Substitutions in a minibinder against a RimJ/RimL family N-acetyltransferase

A helix-borne tryptophan stands out in the binding site of this RimJ/RimL family protein N-acetyltransferase from Actinomycetes. The 71-residue starting minibinder rests its first helix against that ring, extends a long loop toward the target's strands, and sets its other two helices against a proline-containing target loop. All structures and binding effects here are computed rather than measured.

Target sequence: MPHSVHLTPLDADGIERLLAVAVAEATEWDVMPPVDGPPGWSPTRQDAFRRFYRQHHEVMYEVVADDRTVGMIRLTPSGHDGVVETGMWLGRSARGQGIGSGALRAVLRRAVESKWKTVVADTTPENAPAIAALVGCGAVVSQVGDRVVGTFVL

Starting binder: MEVDLEEVFALYRRKAREHSTNAAFDAGLIRTERSFAEWLAFVYGGDEDPDDPEGLQRNARRSLAFLRRVR

Predicted starting complex, target first:
């Protein structure tokens, strides 16, 4: 059975749900910029996570699969007219099950509704699951330096 | 000693790539030197002005030292 995937605009309660997923199923390197200190989810790092997500929440969505929060996806204006960037993370237990592709399809619908012309995503050549999801959702994929860029013309 | 923010940001991106657990996509949470500098001011300086050149250098040196210790 395919998962039911939808997006919820990120709010304060959603940030707490995302933090819980990050603590249980991700590393800081997957979900936030670096903070000094030993590896792991110290209270200080958790507070940094909350502050980062509050600062950027307006462009972010919770990814909800089968009624549980599993990760985040974003639509960030690129600075070029009509172009928006996307990126996501999923908790470890949500990977490899089609949830990422479902989230991507949902965010593309949001981009269409918001009148964006182009969605771009980037990853690395080593991230085969991400590249497959981009291709499967209809992106034109190219390598730009050390990055792989997926482009969706809406 | 003066530090090149561009080089620190490049090191950050490399470490993030190396330590990521291969989420479905890179989240791309810090995409520019400007947003990297703003984050460093936020993390290290509390409410300090991210445009203060002396503060920026102090924060960049601290970030560089941290990133070099990351295995």
């Amino acid at each position: 059975m395919p998962h039911s995937v939808h997006l919820t605009p990120l709010d304060a309660d959603g940030i707490e749900r995302l933090l819980a997923v990050a603590v249980a199923e991700a590393t800081e390197w997957d979900v936030m910029p670096p903070v000094d200190g030993p590896p792991g989810w110290s209270p200080t790092r958790q507070d940094a996570f909350r502050r980062f997500y509050r600062q950027h929440h307006e462009v972010m969505y919770e990814v909800v699969a089968d009624d549980r929060t599993v990760g985040m996806i974003r639509l960030t204006p690129s600075g070029h007219d009509g172009v928006v960037e996307t990126g996501m993370w999923l908790g470890r237990s949500a990977r490899g099950q089609g949830i990422g592709s479902g989230a991507l399809r949902a965010v593309l619908r949001r981009a269409v509704e918001s009148k964006w012309k182009t969605v771009v995503a980037d990853t690395t050549p080593e991230n085969a699951p991400a590249i497959a999801a981009l291709v499967g959702c209809g992106a034109v994929v190219s390598q730009v330096g050390d990055r792989v860029v997926g482009t969706f013309v809406l | 000693m003066e530090v090149d923010l561009e080089e620190v940001f490049a090191l950050y991106r490399r470490k993030a790539r190396e330590h990521s657990t291969n989420a479905a996509f890179d989240a791309g949470l810090i995409r520019t030197e400007r947003s990297f500098a703003e984050w460093l001011a936020f993390v290290y300086g509390g409410d300090e002005d991210p445009d203060d050149p002396e503060g920026l250098q102090r924060n960049a040196r601290r970030s560089l030292a941290f990133l070099r210790r990351v295995r």

Each variant is made from the incumbent, the best design so far. Substituted residues belong to the binder, and the partners they touch belong to the target.

1. N22Q changes a loop residue that grazes D30 and R95, and F66Y changes a helix 3 ring lying against P34, V35 and D36. When both enter the starting design, predicted binding is greatly improved, and this variant becomes the incumbent. Q22 hydrogen-bonds to D30 and the M88 backbone and touches W89, while Y66 adds a hydrogen bond to R45. The longer amide, the new hydroxyl or both may be responsible.

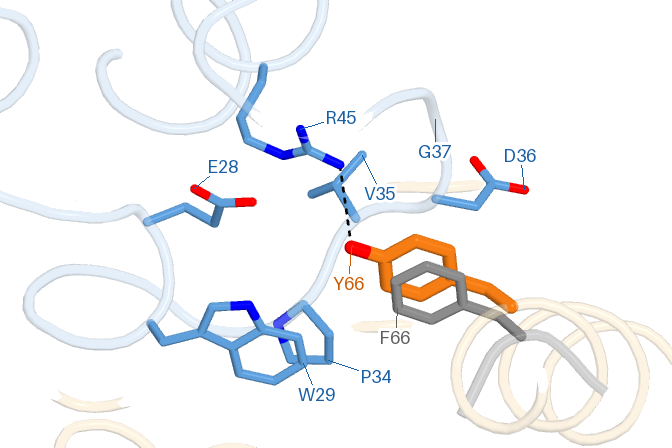
F66Y near target P34, V35, D36 and R45, with the old side chain gray, the new one orange and target residues blue. Only one of the repeated predictions is pictured each time, with dashes for its possible hydrogen bonds; the description keeps to bonds found in a majority of the models.

2. S20F, A23W and V70R replace loop residues that respectively hydrogen-bond to D30, meet R95 and the A130 backbone, and touch W29. If the binder takes these on, its engagement with the target will likely be severely impaired. No reliable pose emerges. Crowding by two large rings is plausible, but there are no contacts to confirm it.

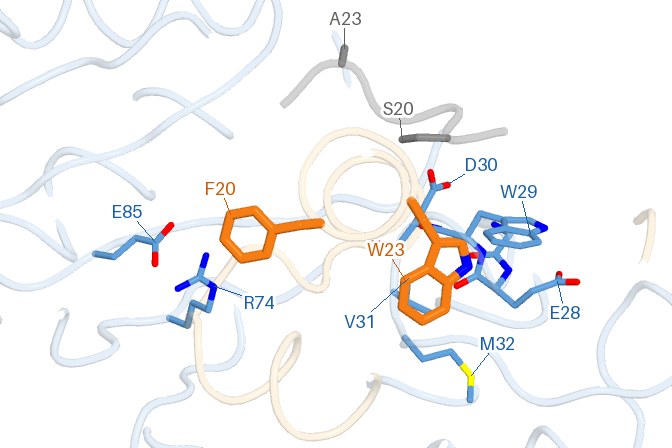
A23W and S20F overlaid on the earlier pose, near target W29, D30 and R74.

3. A24R and A27N replace loop alanines, the first touching M88 and N127, the second bonding to R74 through its backbone. Y66F removes the hydroxyl that meets R45. The set is expected to weaken binding sharply. R24 makes backbone bonds to T123 and N127, but its M88 packing is gone, as are the bonds from positions 27 and 66. Any of these losses could contribute.

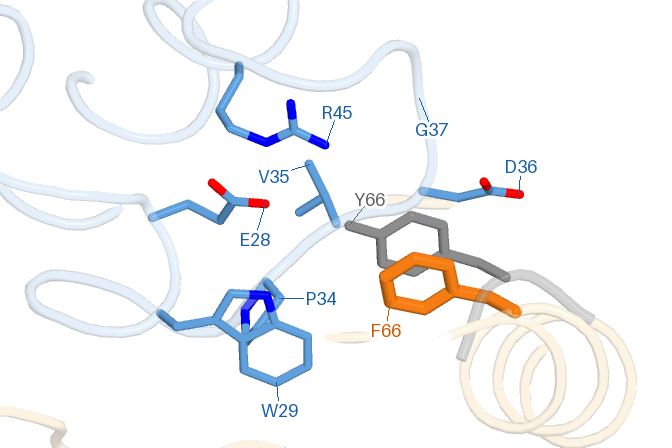
Y66F beside target P34, V35, D36 and R45.

4. F25L shrinks a loop residue nestled among M88, L104, A130, A133 and L134, while A27V and Y66L replace the partners of R74 and R45. In the computational screen, this combination is predicted to weaken binding greatly. Neither L25 nor V27 holds a lasting contact, and L66 packs without bonding to R45. Vacating the hydrophobic pocket around target M88 is probably part of the cost.

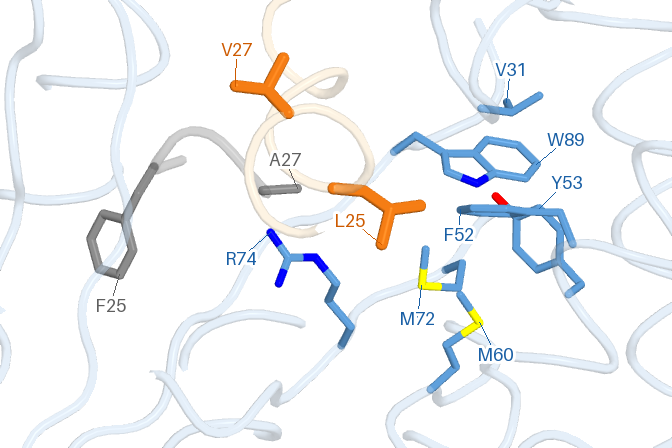
F25L and A27V near target F52, R74 and W89, with the old binder overlaid on the new pose.

5. A23Q alters the alanine beside R95 and A130, F25R replaces the pocket ring, and W39Y changes a helix 2 residue that covers P33, P34, V35 and F52 and bonds to the P34 backbone. Should the binder carry all three, its predicted affinity will fall steeply. The complex cannot be modelled with confidence. A charge in a nonpolar pocket and loss of the indole are both reasonable suspects.

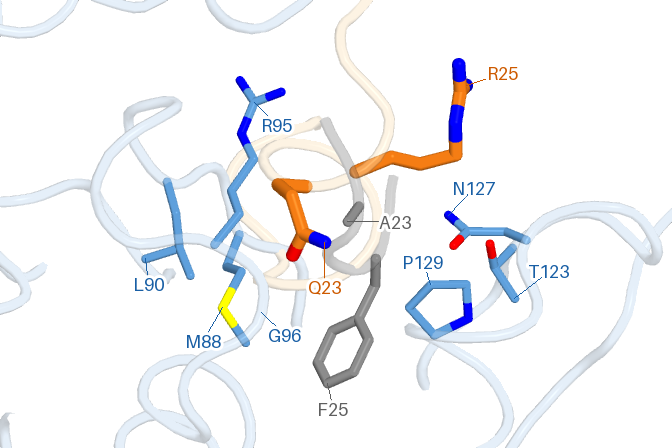
F25R and A23Q overlaid on the earlier pose, near target M88, R95 and N127.

6. Y12W enlarges a helix 1 ring touching W29 and P34, T21Q lengthens a loop residue bonded to D30 and R95, and Y66K replaces the tyrosine at V35, D36 and R45. Against the target, this variant is predicted to perform far worse than the incumbent. Its placement is uncertain, so repulsion between binder K66 and target R45 is only one possible cause.

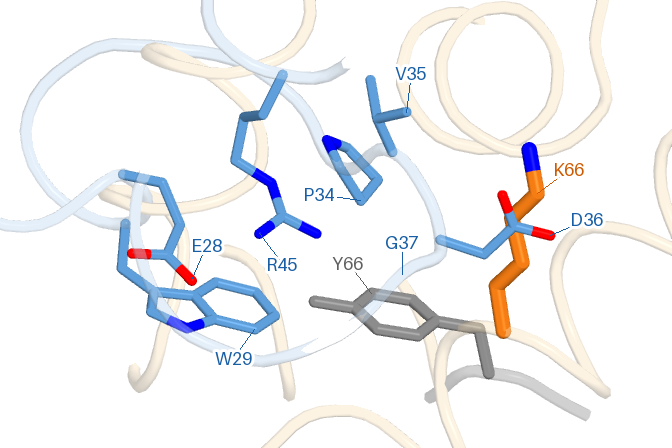
Y66K overlaid on the earlier pose, near target V35, D36 and R45.

7. Q22F replaces the glutamine at D30, M88 and W89, F36K changes a helix 2 ring resting on P34, and Y66F removes the hydroxyl bonded to R45. When these are introduced into the incumbent, modelled binding is much weakened. No dependable pose is found. Losing two polar side-chain bonds while putting a charge against proline may explain this.

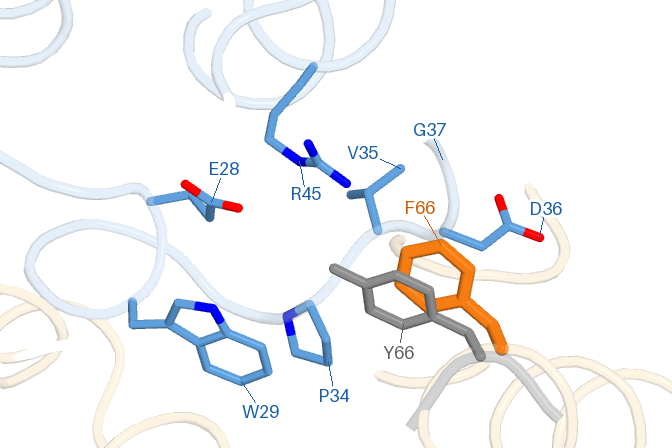
Y66F overlaid on the earlier pose, near target P34, D36 and R45.

8. A23G trims the loop alanine at R95 and A130, V43I extends a helix 2 residue touching V35, and G55A changes a helix 3 position with no regular partner. If the binder takes these on, its engagement will likely be enhanced, and all three pass into the incumbent. G23 pairs backbone to backbone with L90, I43 reaches A48 and R51 as well as V35, and A55 stays off the interface. Loop flexibility, fuller packing or a steadier helix could each help.

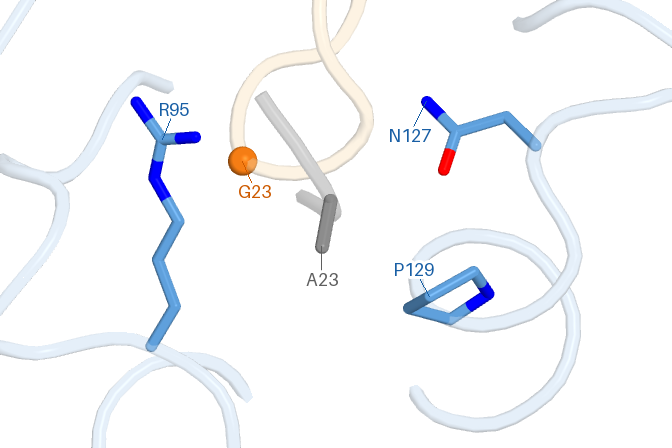
A23G beside target R95, N127 and P129.

9. H19R changes a helix 1 residue lying on W29. D26F replaces a loop aspartate that forms a salt bridge with R74 but sits near the acidic E85 and D122. The pair is expected to weaken binding greatly. R19 still touches W29, while F26 settles against M32 and P33. That packing apparently fails to offset the changes around it, which include binder Q22 leaving E126 and N127.

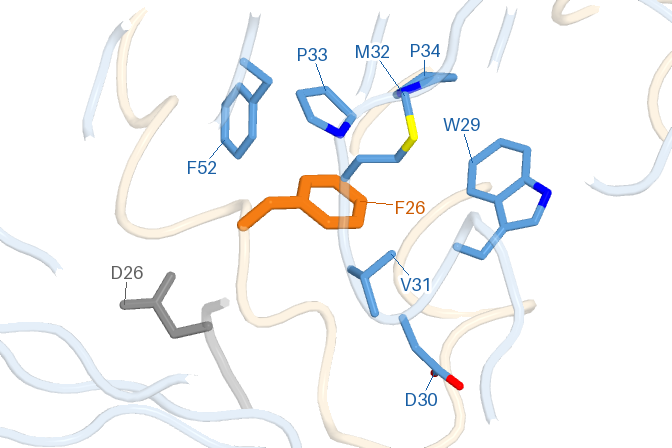
D26F near target M32 and P33, with the old binder overlaid on the new pose.

10. R13F removes a helix 1 charge close to the like-charged R147. F25Q replaces the ring now lodged among T86, G87, M88, A121, T123 and A130. In the screen, the pair is predicted to weaken binding. F13 finds no stable partner, and Q25 lies against D122 and T123 without the former backbone bond to M88. Emptying the pocket probably outweighs any relief of repulsion.

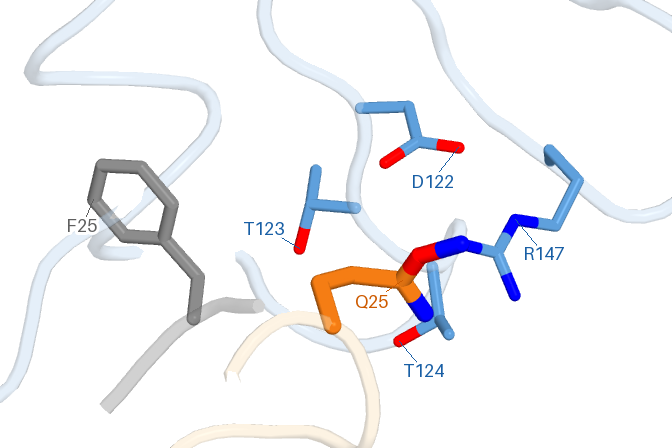
F25Q near target D122 and T123, with the old binder overlaid on the new pose.

11. T21V removes a hydroxyl bonded to D30 and R95, A27P changes the alanine now touching M88 and W89, and Y66K replaces the partner of R45. Should the binder carry these, its computed affinity will drop sharply. There is no trustworthy pose to interpret, though lost hydrogen bonds and a proline constraining the loop could both matter.

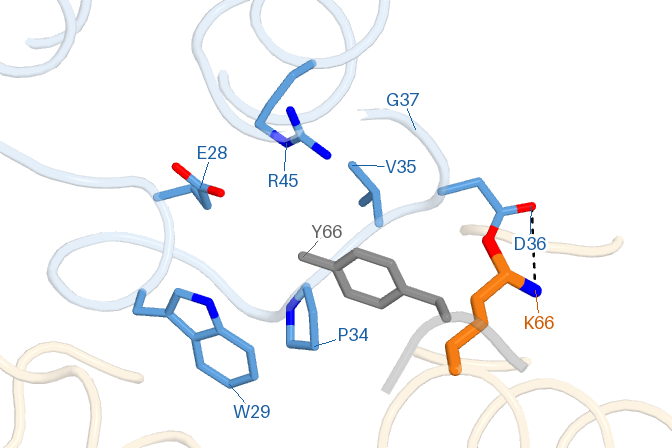
Y66K beside target V35, D36 and R45.

12. Y12I replaces the ring on W29 and P34, G23D changes the glycine paired with L90, and L29E replaces a loop leucine against F52, H56 and R74. Against the target, this variant is expected to perform far worse than the incumbent. Its binding mode is unresolved. The new acids may be costly to bury, particularly where leucine covered an aromatic surface.

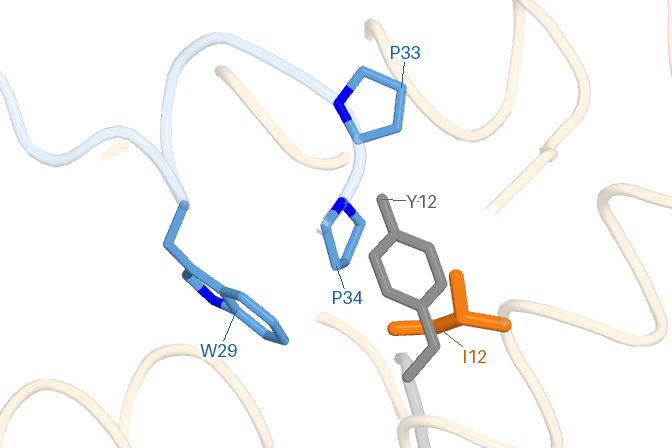
Y12I beside target W29, P33 and P34.

13. A16Q enlarges a helix 1 residue on W29, R31S removes a loop arginine that bridges to E85 and D122, and F42I replaces a helix 2 ring against R51 and Q55. When these enter the incumbent, predicted binding is greatly weakened. Q16 still meets W29, but S31 only brushes E85, and I42 retains just Q55. The missing salt bridges and R51 contact are likely contributors.

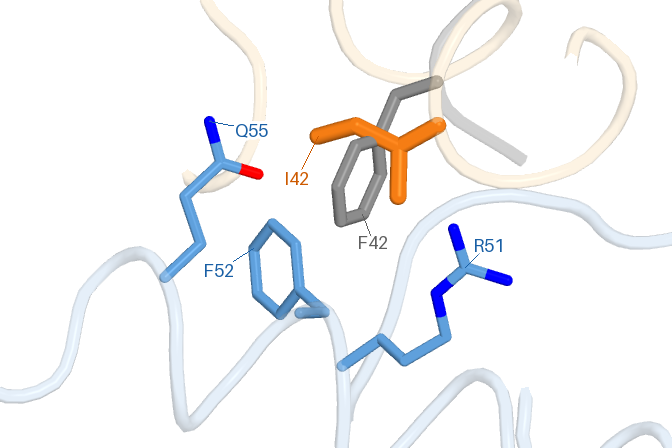
F42I beside target R51, F52 and Q55.

14. T21E replaces the threonine bonded to D30 and R95, F25G removes the pocket ring, and D26F replaces the aspartate paired with R74. If the binder takes these on, its engagement will likely be enhanced, and the variant becomes the incumbent. F26 takes over the pocket and the backbone bond to M88, while G25 bonds to N127. E21 forms salt bridges with R92 and R95 despite lying near D30. The contrast with variant 9 suggests that F26 can enter the pocket once F25 vacates it, although the gain cannot be assigned to one substitution.

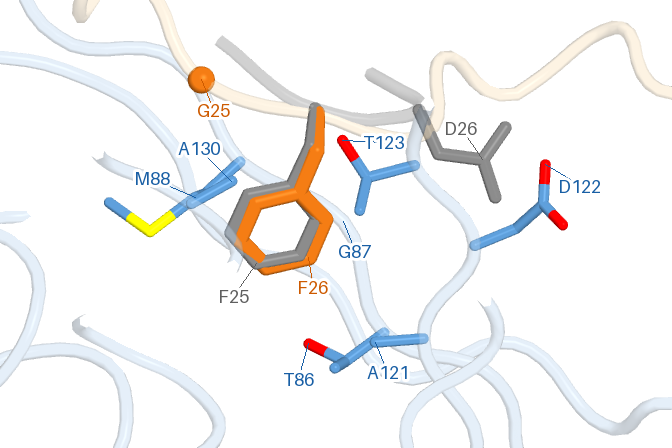
D26F and F25G near target T86, G87, M88, A121 and A130.

15. A16T and H19N change two helix 1 contacts with W29, and E21S removes the carboxylate paired with R92 and R95. Together they are expected to weaken binding severely. T16 and N19 both stay on W29, and S21 hydrogen-bonds to D30. The lost salt bridges offer the clearest explanation, but a poorer fit around the tryptophan is also possible.

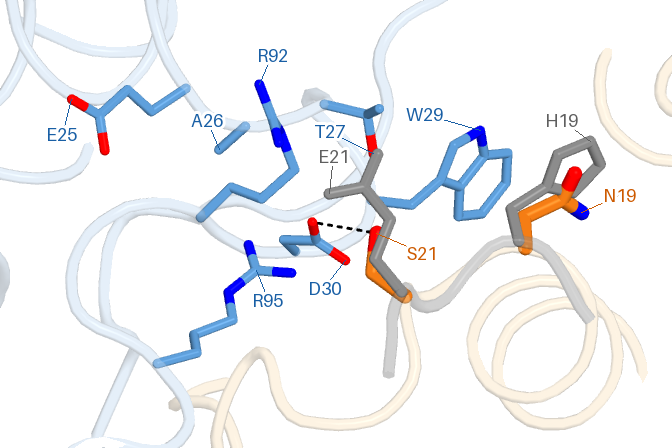
E21S and H19N near target W29, D30, R92 and R95.

16. L29Y enlarges the leucine among F52, H56, M60 and R74, W39V shrinks the tryptophan on P33, P34 and F52, and V70L extends a contact with W29. In the screen, the set is predicted to weaken binding greatly. Y29 gains hydrogen bonds to Y53 and the V31 backbone, and L70 stays on W29, but V39 loses both packing and bonding to P34. The new bonds seemingly cannot make up for the lost indole or the altered packing at position 29.

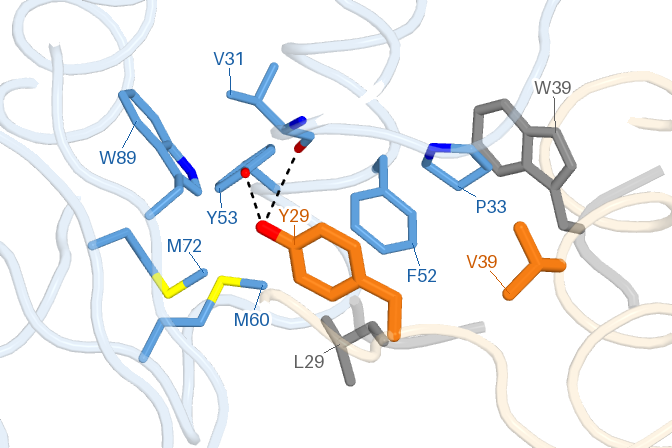
L29Y and W39V near target V31, P33, F52 and Y53.

The best design is variant 14, which is predicted to bind far better than the start and has a confidently modelled interface. It carries T21E, N22Q, A23G, F25G, D26F, V43I, G55A and F66Y.

Final binder: MEVDLEEVFALYRRKAREHSEQGAGFAGLIRTERSFAEWLAFIYGGDEDPDDPEALQRNARRSLAYLRRVR

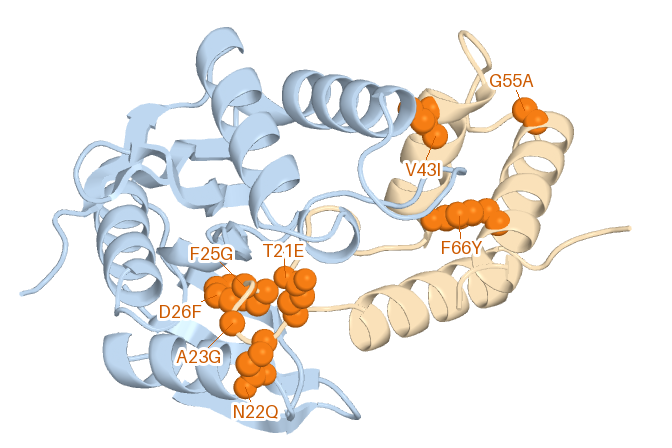
The final complex, with the target pale blue, the binder pale orange and side chains that differ from the start as orange spheres.

Every variant combines substitutions, so preferences at single positions are inferences. In the binder's long loop, the predictions favor one phenylalanine in the pocket around target M88, best supplied from position 26 with glycines at 23 and 25. They also favor complementary charges: binder E21 facing target R92 and R95, and binder R31 facing target E85 and D122. Small residues at 27 and 28 let the backbone meet target R74, while leucine at 29 covers target F52.

On the binder's helices, the predictions favor W39, F42 and I43 against the target's P33 to V35 stretch and the helix bearing R51, along with Y66 to reach target R45. Binder Y12, A16 and H19 pack around target W29. Changes to avoid include leaving the pocket empty, putting bulky residues at the loop's small positions, placing charges at nonpolar contacts, and giving up the salt bridges or the Y66 hydroxyl.